A nanobody against a bacterial four-helix bundle protein

A glutamate on one helix of the target, a bacterial four-helix bundle protein, reached past the side chains of the starting nanobody to form a hydrogen bond with its backbone. Around it lay a helical surface of mixed charged and nonpolar residues. Every structure and binding outcome described here came from prediction, and none from measurement.

Target sequence: MIYNLHMSETKESLEKRLKLFCFEIVKLTRSLPKTEENKIFGRQIIRSASSIGANYAEAVYGQTRQEFLHCMSISRKETNETLYWLEMILFVNPGYNIKINPLLEENKQILKIFISSIKTIHKNNSK

Starting nanobody: QVQLVESGGGLVQPGRSLRLSCAASGYSISDYAMAWYRQAPGKQRELVASILATGSAGYADSVKGRFTISRDNGKNTVYLQMNSLKPEDTAVYYCNVLFGDYWGQGTQVTVSS

A model of the two together, with the target as the first chain:
């Protein structure tokens, strides 16, 4: 991989960050009242949040730039979906805004990381 | 034995600043989201600020722009910088892991003219 050395340092940091984000999402879902909508939204957000890190881990093992970019794009998509579920959980649990807000901010930062990384790969590809 | 010890409270005039510290022992905070809560007399404990392991922070509307939560994982410590203090900020301040159920003694902050 052309970016292996740089990706190696940021790769391990980002992999851990994505796992910690998912762990906080799991803790959030455990704290919610046991309503039907919270069960449904909780299942959805755990799937999407865990998929962010899983696809990123697969990206770093990719054999080609195209495989890497594909997996990164999936992680970006799952990051955006996780944001949607955080907003839905907040909508049906308005008393949780302060607990959810740091997760919303982290979700947005993670999204920016993936968008920027994908953009950088495309930029280097056109040189 | 896992402990979180709050310090840095005191009596201050409105408009002044205080910095609270929360020293953790018995475990590393570096992988945990941390938070500051406060409880005024006769009121329920409320979340004031939170910070994820990565540094992403959230704030109650009543303190946004005035308070800053930070962490120093190397010192196993969480801080709350409280600027432009108001009488309404008078409370006992507690730190904890985010979503935690165990509470220490806290540190008293009193803002009075």
């Amino acid at each position: 991989m052309i970016y292996n050395l740089h990706m190696s340092e940021t790769k391990e940091s980002l992999e851990k960050r994505l796992k910690l984000f998912c762990f906080e999402i799991v803790k959030l879902t455990r704290s919610l009242p046991k309503t039907e909508e919270n069960k449904i939204f909780g299942r959805q957000i755990i799937r999407s949040a865990s998929s962010i890190g899983a696809n990123y881990a697969e990206a770093v093992y990719g054999q080609t730039r195209q495989e890497f970019l594909h997996c990164m794009s999936i992680s970006r998509k799952e990051t955006n979906e996780t944001l949607y579920w955080l907003e839905m959980i907040l909508f049906v649990n308005p008393g949780y805004n302060i607990k959810i807000n740091p997760l919303l901010e982290e979700n947005k930062q993670i999204l920016k990381i993936f968008i920027s990384s994908i953009k950088t790969i495309h930029k280097n590809n056109s040189k | 034995q896992v402990q979180l010890v709050e310090s840095g409270g005191g009596l201050v005039q409105p408009g002044r600043s205080l910095r609270l510290s929360c020293a953790a022992s018995g475990y590393s905070i570096s992988d945990y989201a941390m938070a500051w809560y406060r409880q005024a007399p006769g009121k329920q404990r409320e979340l004031v600020a939170s910070i994820l392991a990565t540094g992403s922070a959230g704030y109650a509307d009543s303190v946004k722009g005035r308070f800053t939560i930070s962490r120093d994982n190397g010192k196993n410590t969480v801080y709350l910088q409280m600027n432009s203090l108001k009488p309404e900020d008078t409370a006992v301040y507690y730190c904890n892991v985010l979503f935690g159920d165990y509470w220490g003694q806290g540190t008293q902050v009193t803002v009075s003219s």

Residues are numbered sequentially along each chain, without an antibody numbering scheme. The glutamate was target E24, and its partner was binder A33 in CDR1. Each design made one edit to the baseline, the best design up to that point.

The first design made the edit S56K in CDR2, where the serine had only grazed target P102, E105 and E106. It scored far below the baseline. No reliable pose emerged, so contacts could not explain why a lysine fared poorly beside two glutamates.

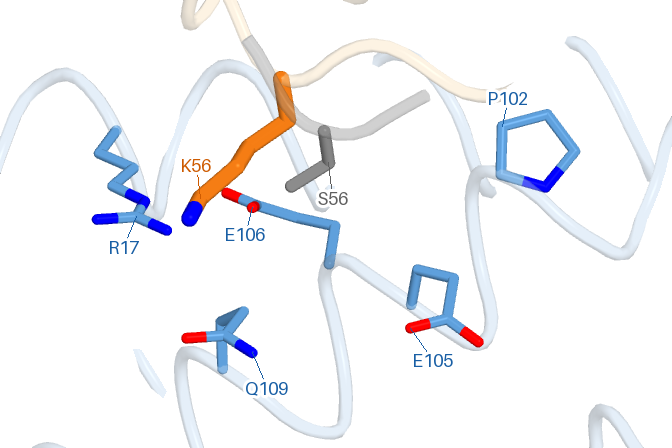
S56K is shown near target R17, P102, E105, E106 and Q109, with the old side chain gray, the new one orange and the target's residues blue. Each close-up shows one of several predicted models, with close polar atoms joined by dashes; the text goes by what most predictions agree on, which may be fewer bonds.

Y32D replaced a CDR1 tyrosine that had lightly touched target E24 and K27. The modelled interface improved greatly, and this design became the baseline. The aspartate formed a salt bridge with K27, and binder L98 gained contact with target K99. These gains apparently outweighed having another negative charge near E24.

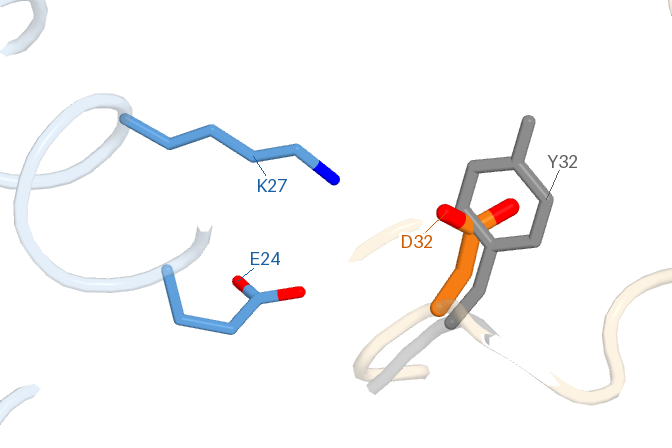
Y32D is shown with target E24 and K27.

In CDR3, binder F99 lay against target K27, L28, S31 and K99. With the edit F99Q, predicted affinity was about the same, and the baseline was kept. Of those contacts the glutamine held only K99, and binder D32 lost its salt bridge. The contacts did not explain why these losses cost so little.

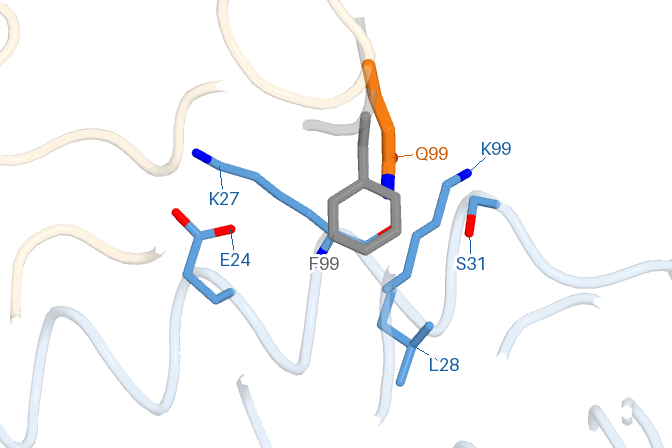
F99Q is shown with target E24, K27, L28, S31 and K99.

D31G removed a CDR1 side chain that had formed a salt bridge with target K16 and rested on L20. The edit was expected to hurt binding and was dropped. Glycine only brushed target L20 and E24, and the missing charge pair was the likely cost.

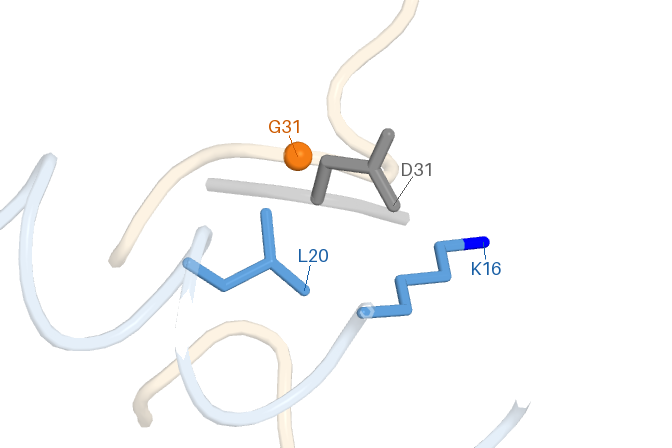
D31G is shown with target K16 and L20.

Binder S50, in CDR2, formed a hydrogen bond with the backbone of target I98. When the edit S50Y was made, the modelled interface deteriorated sharply. The tyrosine met target P102, but the pose shifted: binder L47 lost target K99, and binder L52 lost P102 and L103. The ring was probably too large for a place where serine had approached the backbone closely.

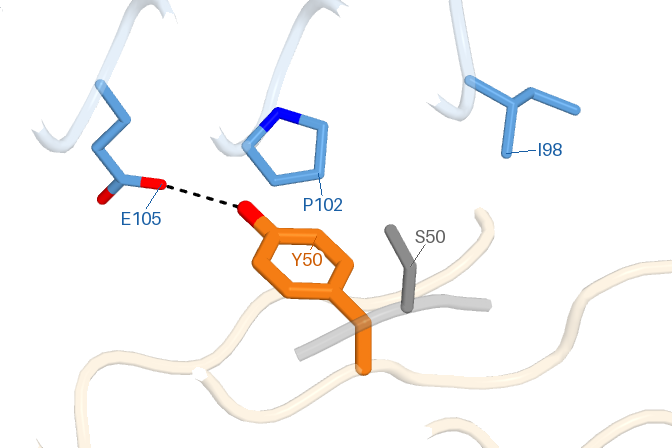
S50Y is shown with target I98, P102 and E105.

F99I exchanged the CDR3 ring lying on target K27, L28, S31 and K99 for a branched aliphatic side chain. This design scored far below the baseline and yielded no dependable pose. Since glutamine had been tolerated, loss of the ring alone could not account for the result. Isoleucine's branch next to the backbone may have suited the loop poorly.

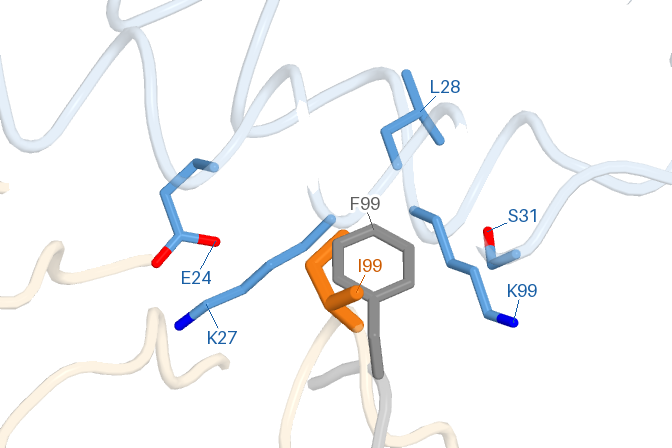
F99I is shown with target E24, K27, L28, S31 and K99.

L52F enlarged a CDR2 leucine that sat against target P102, L103 and E106. Predicted affinity was lower, so the leucine stayed. The phenylalanine kept L103 and E106 and reached target F21 and E24, but left P102. Its extra reach seemed a poor substitute for a close fit beside the proline.

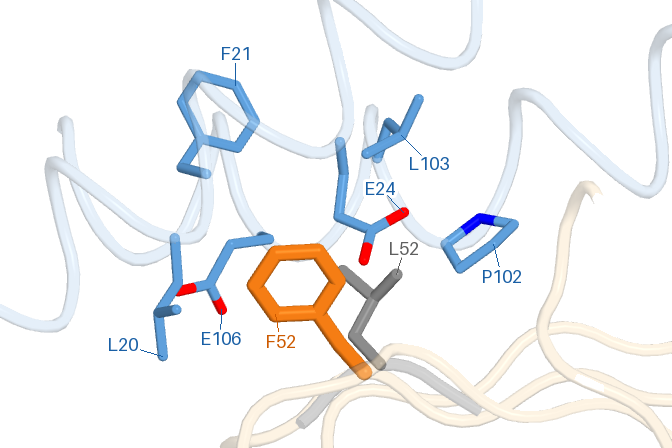
L52F is shown with target L20, F21, E24, P102, L103 and E106.

Binder A33 touched target E24 with its methyl group, in addition to making the backbone hydrogen bond. The edit A33K was expected to hurt binding severely. The design could not be placed with confidence. Although lysine complemented the glutamate's charge, there may have been no room for it so close to the helix.

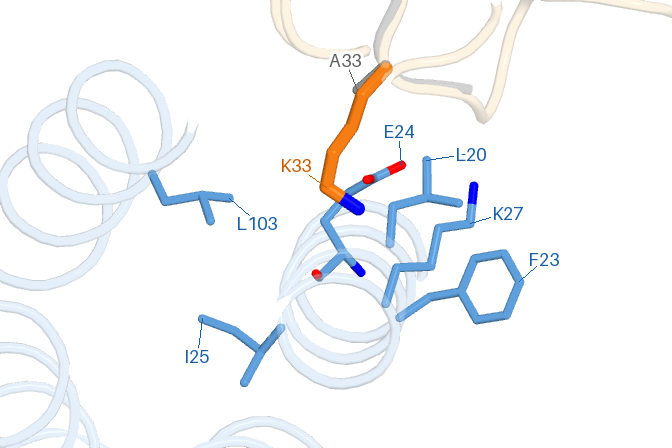
A33K, laid onto the earlier design's pose, is shown with target L20, F23, E24, I25, K27 and L103.

A33S added just a hydroxyl to the same alanine facing target E24. The design scored far below the baseline. Serine formed a hydrogen bond with E24, but the backbone bond and the packing there were gone, and binder D31 lost contact with target L20. Together, the two edits at this position suggested a tight spot suited to a small nonpolar side chain.

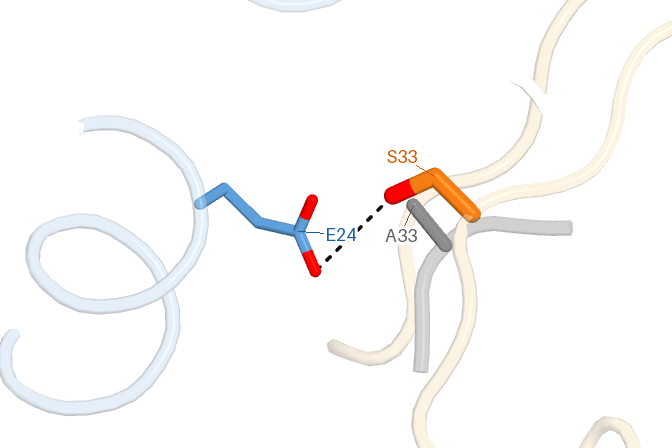
A33S is shown with target E24.

L52I rearranged the CDR2 side chain on target P102, L103 and E106 without changing its size. Predicted affinity was higher, and the edit joined Y32D in the baseline. Isoleucine retained P102 and E106 but gave up L103, while binder A33 stopped packing against E24 and kept its backbone bond. A better-matched shape was plausible, though the contacts themselves did not explain the gain.

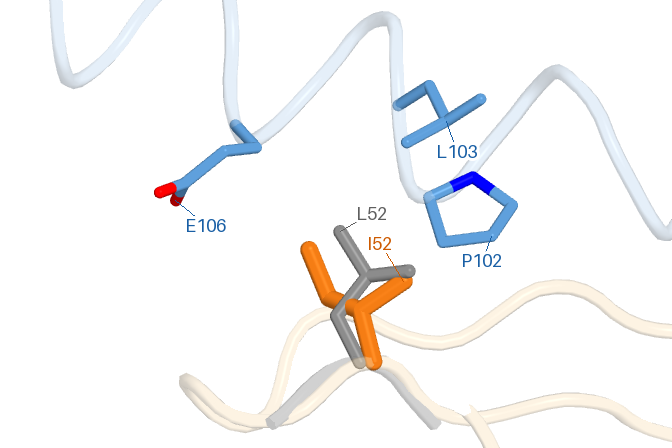
L52I is shown with target P102, L103 and E106.

I52V trimmed one carbon from the isoleucine resting on target P102 and E106. The modelled interface deteriorated greatly. Valine touched only E106. Binder S56 also left P102, instead packing on E106 and forming a hydrogen bond with it, and binder A33 regained its packing on E24. Valine was probably too short: like phenylalanine, it missed the proline that both leucine and isoleucine reached.

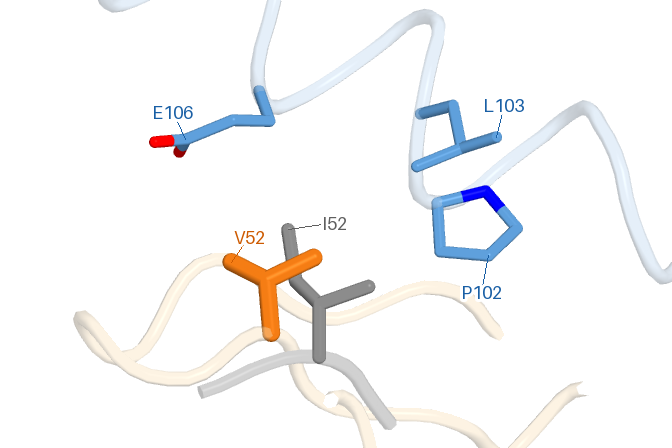
I52V is shown with target P102, L103 and E106.

D31F put an aromatic ring in place of the CDR1 aspartate that paired with target K16 and touched L20. Predicted affinity was much lower. The ring lay against both residues but could form no salt bridge. As with glycine, the lost charge was the likely cause, and the added bulk may have made matters worse.

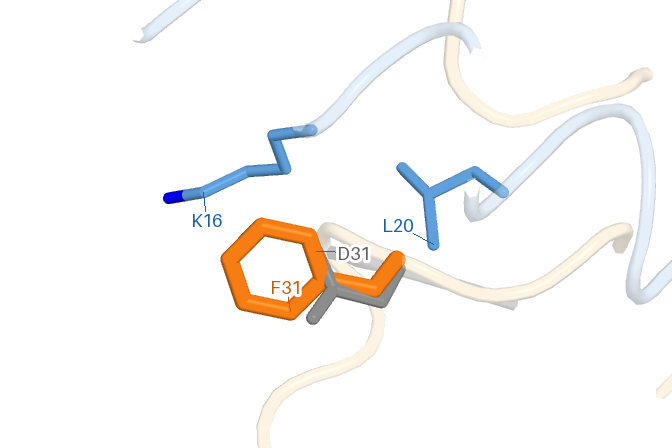
D31F is shown with target K16 and L20.

Binder L98, in CDR3, leaned on target K99. The design carrying L98F scored far below the baseline. With no trustworthy pose to inspect, crowding by the larger, rigid ring remained only a possible explanation.

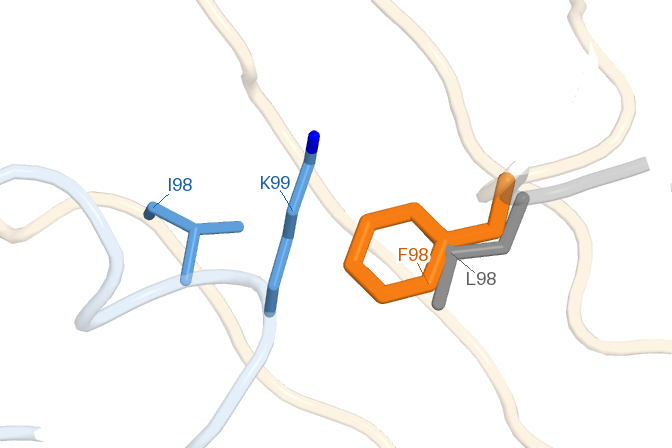
L98F is shown with target I98 and K99.

F99Y added a hydroxyl to the CDR3 ring that contacted target K27, L28, S31 and K99. The edit was expected to help binding and was carried into the baseline. Tyrosine kept all of these contacts except L28. A polar tip may have suited the surrounding lysines and serine, although no new hydrogen bond appeared.

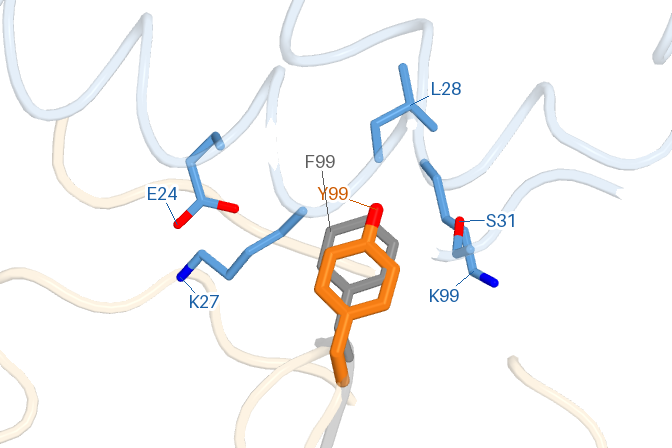
F99Y is shown with target E24, K27, L28, S31 and K99.

Y99T shortened the side chain that now spanned target K27, S31 and K99. The modelled interface deteriorated, and tyrosine was retained. Threonine made only faint contact with K27, probably because it lacked the reach. Like isoleucine, it also branches next to the backbone, which the three better-tolerated residues at this position do not.

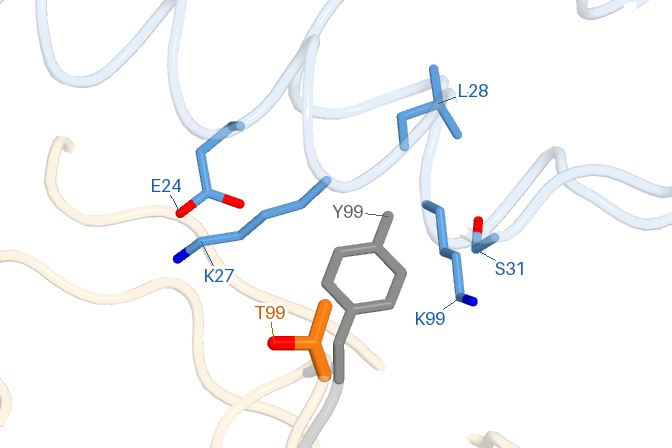
Y99T is shown with target E24, K27, L28, S31 and K99.

L98D placed a negative charge where the CDR3 leucine had rested on target K99. Predicted affinity was lower, and the edit was set aside. The aspartate still touched K99 and formed a salt bridge with it, but also lay near the like charge of target E24. Binder S50 lost its hydrogen bond to the backbone of target I98, and framework A60 lost contact with that residue. These costs apparently exceeded the value of the new charge pair.

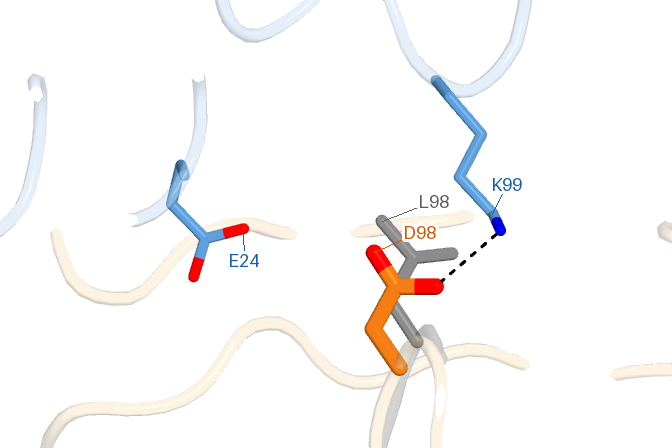
L98D is shown with target E24 and K99.

The best design overall carried Y32D, L52I and F99Y. It scored far above the starting nanobody, and its interface was predicted with confidence.

Final nanobody: QVQLVESGGGLVQPGRSLRLSCAASGYSISDDAMAWYRQAPGKQRELVASIIATGSAGYADSVKGRFTISRDNGKNTVYLQMNSLKPEDTAVYYCNVLYGDYWGQGTQVTVSS

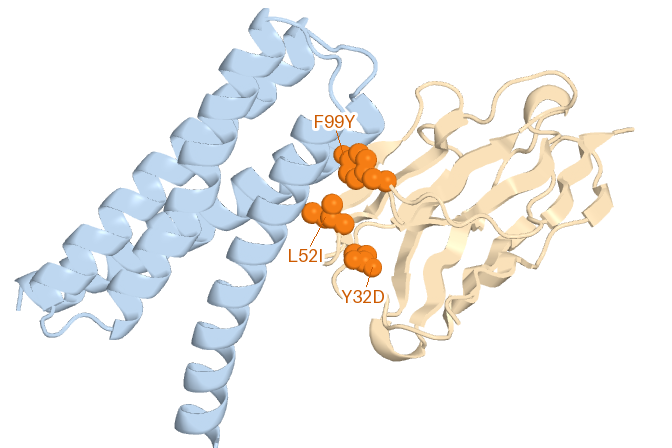
The whole final complex is shown with the target pale blue, the binder pale orange and the side chains that differ from the start as orange spheres.

Against this target, the predictions favored two aspartates in the binder's CDR1. D31 paired with target K16, and D32 brought a large gain, although its salt bridge to K27 was not among the final model's contacts. Beside them they favored alanine at 33, with its backbone bonded to target E24. In CDR2 they preferred a small serine at 50 against the backbone of target I98, isoleucine at 52 on P102 and E106, and serine over lysine at 56. In CDR3 they favored leucine at 98 on target K99 and tyrosine at 99 across K27, S31 and K99. Binder T54 on target R17 and E106, and framework L47 and A60 around target I98, completed the interface but were never varied.

The predictions disfavored removing the charge at binder position 31, enlarging 33 or 50, going larger or smaller at 52, placing a ring or an acid at 98, and using isoleucine or threonine at 99. An opposite charge nearby was not enough to justify an edit, as the lysines at 33 and 56 and the aspartate at 98 all scored below their baselines.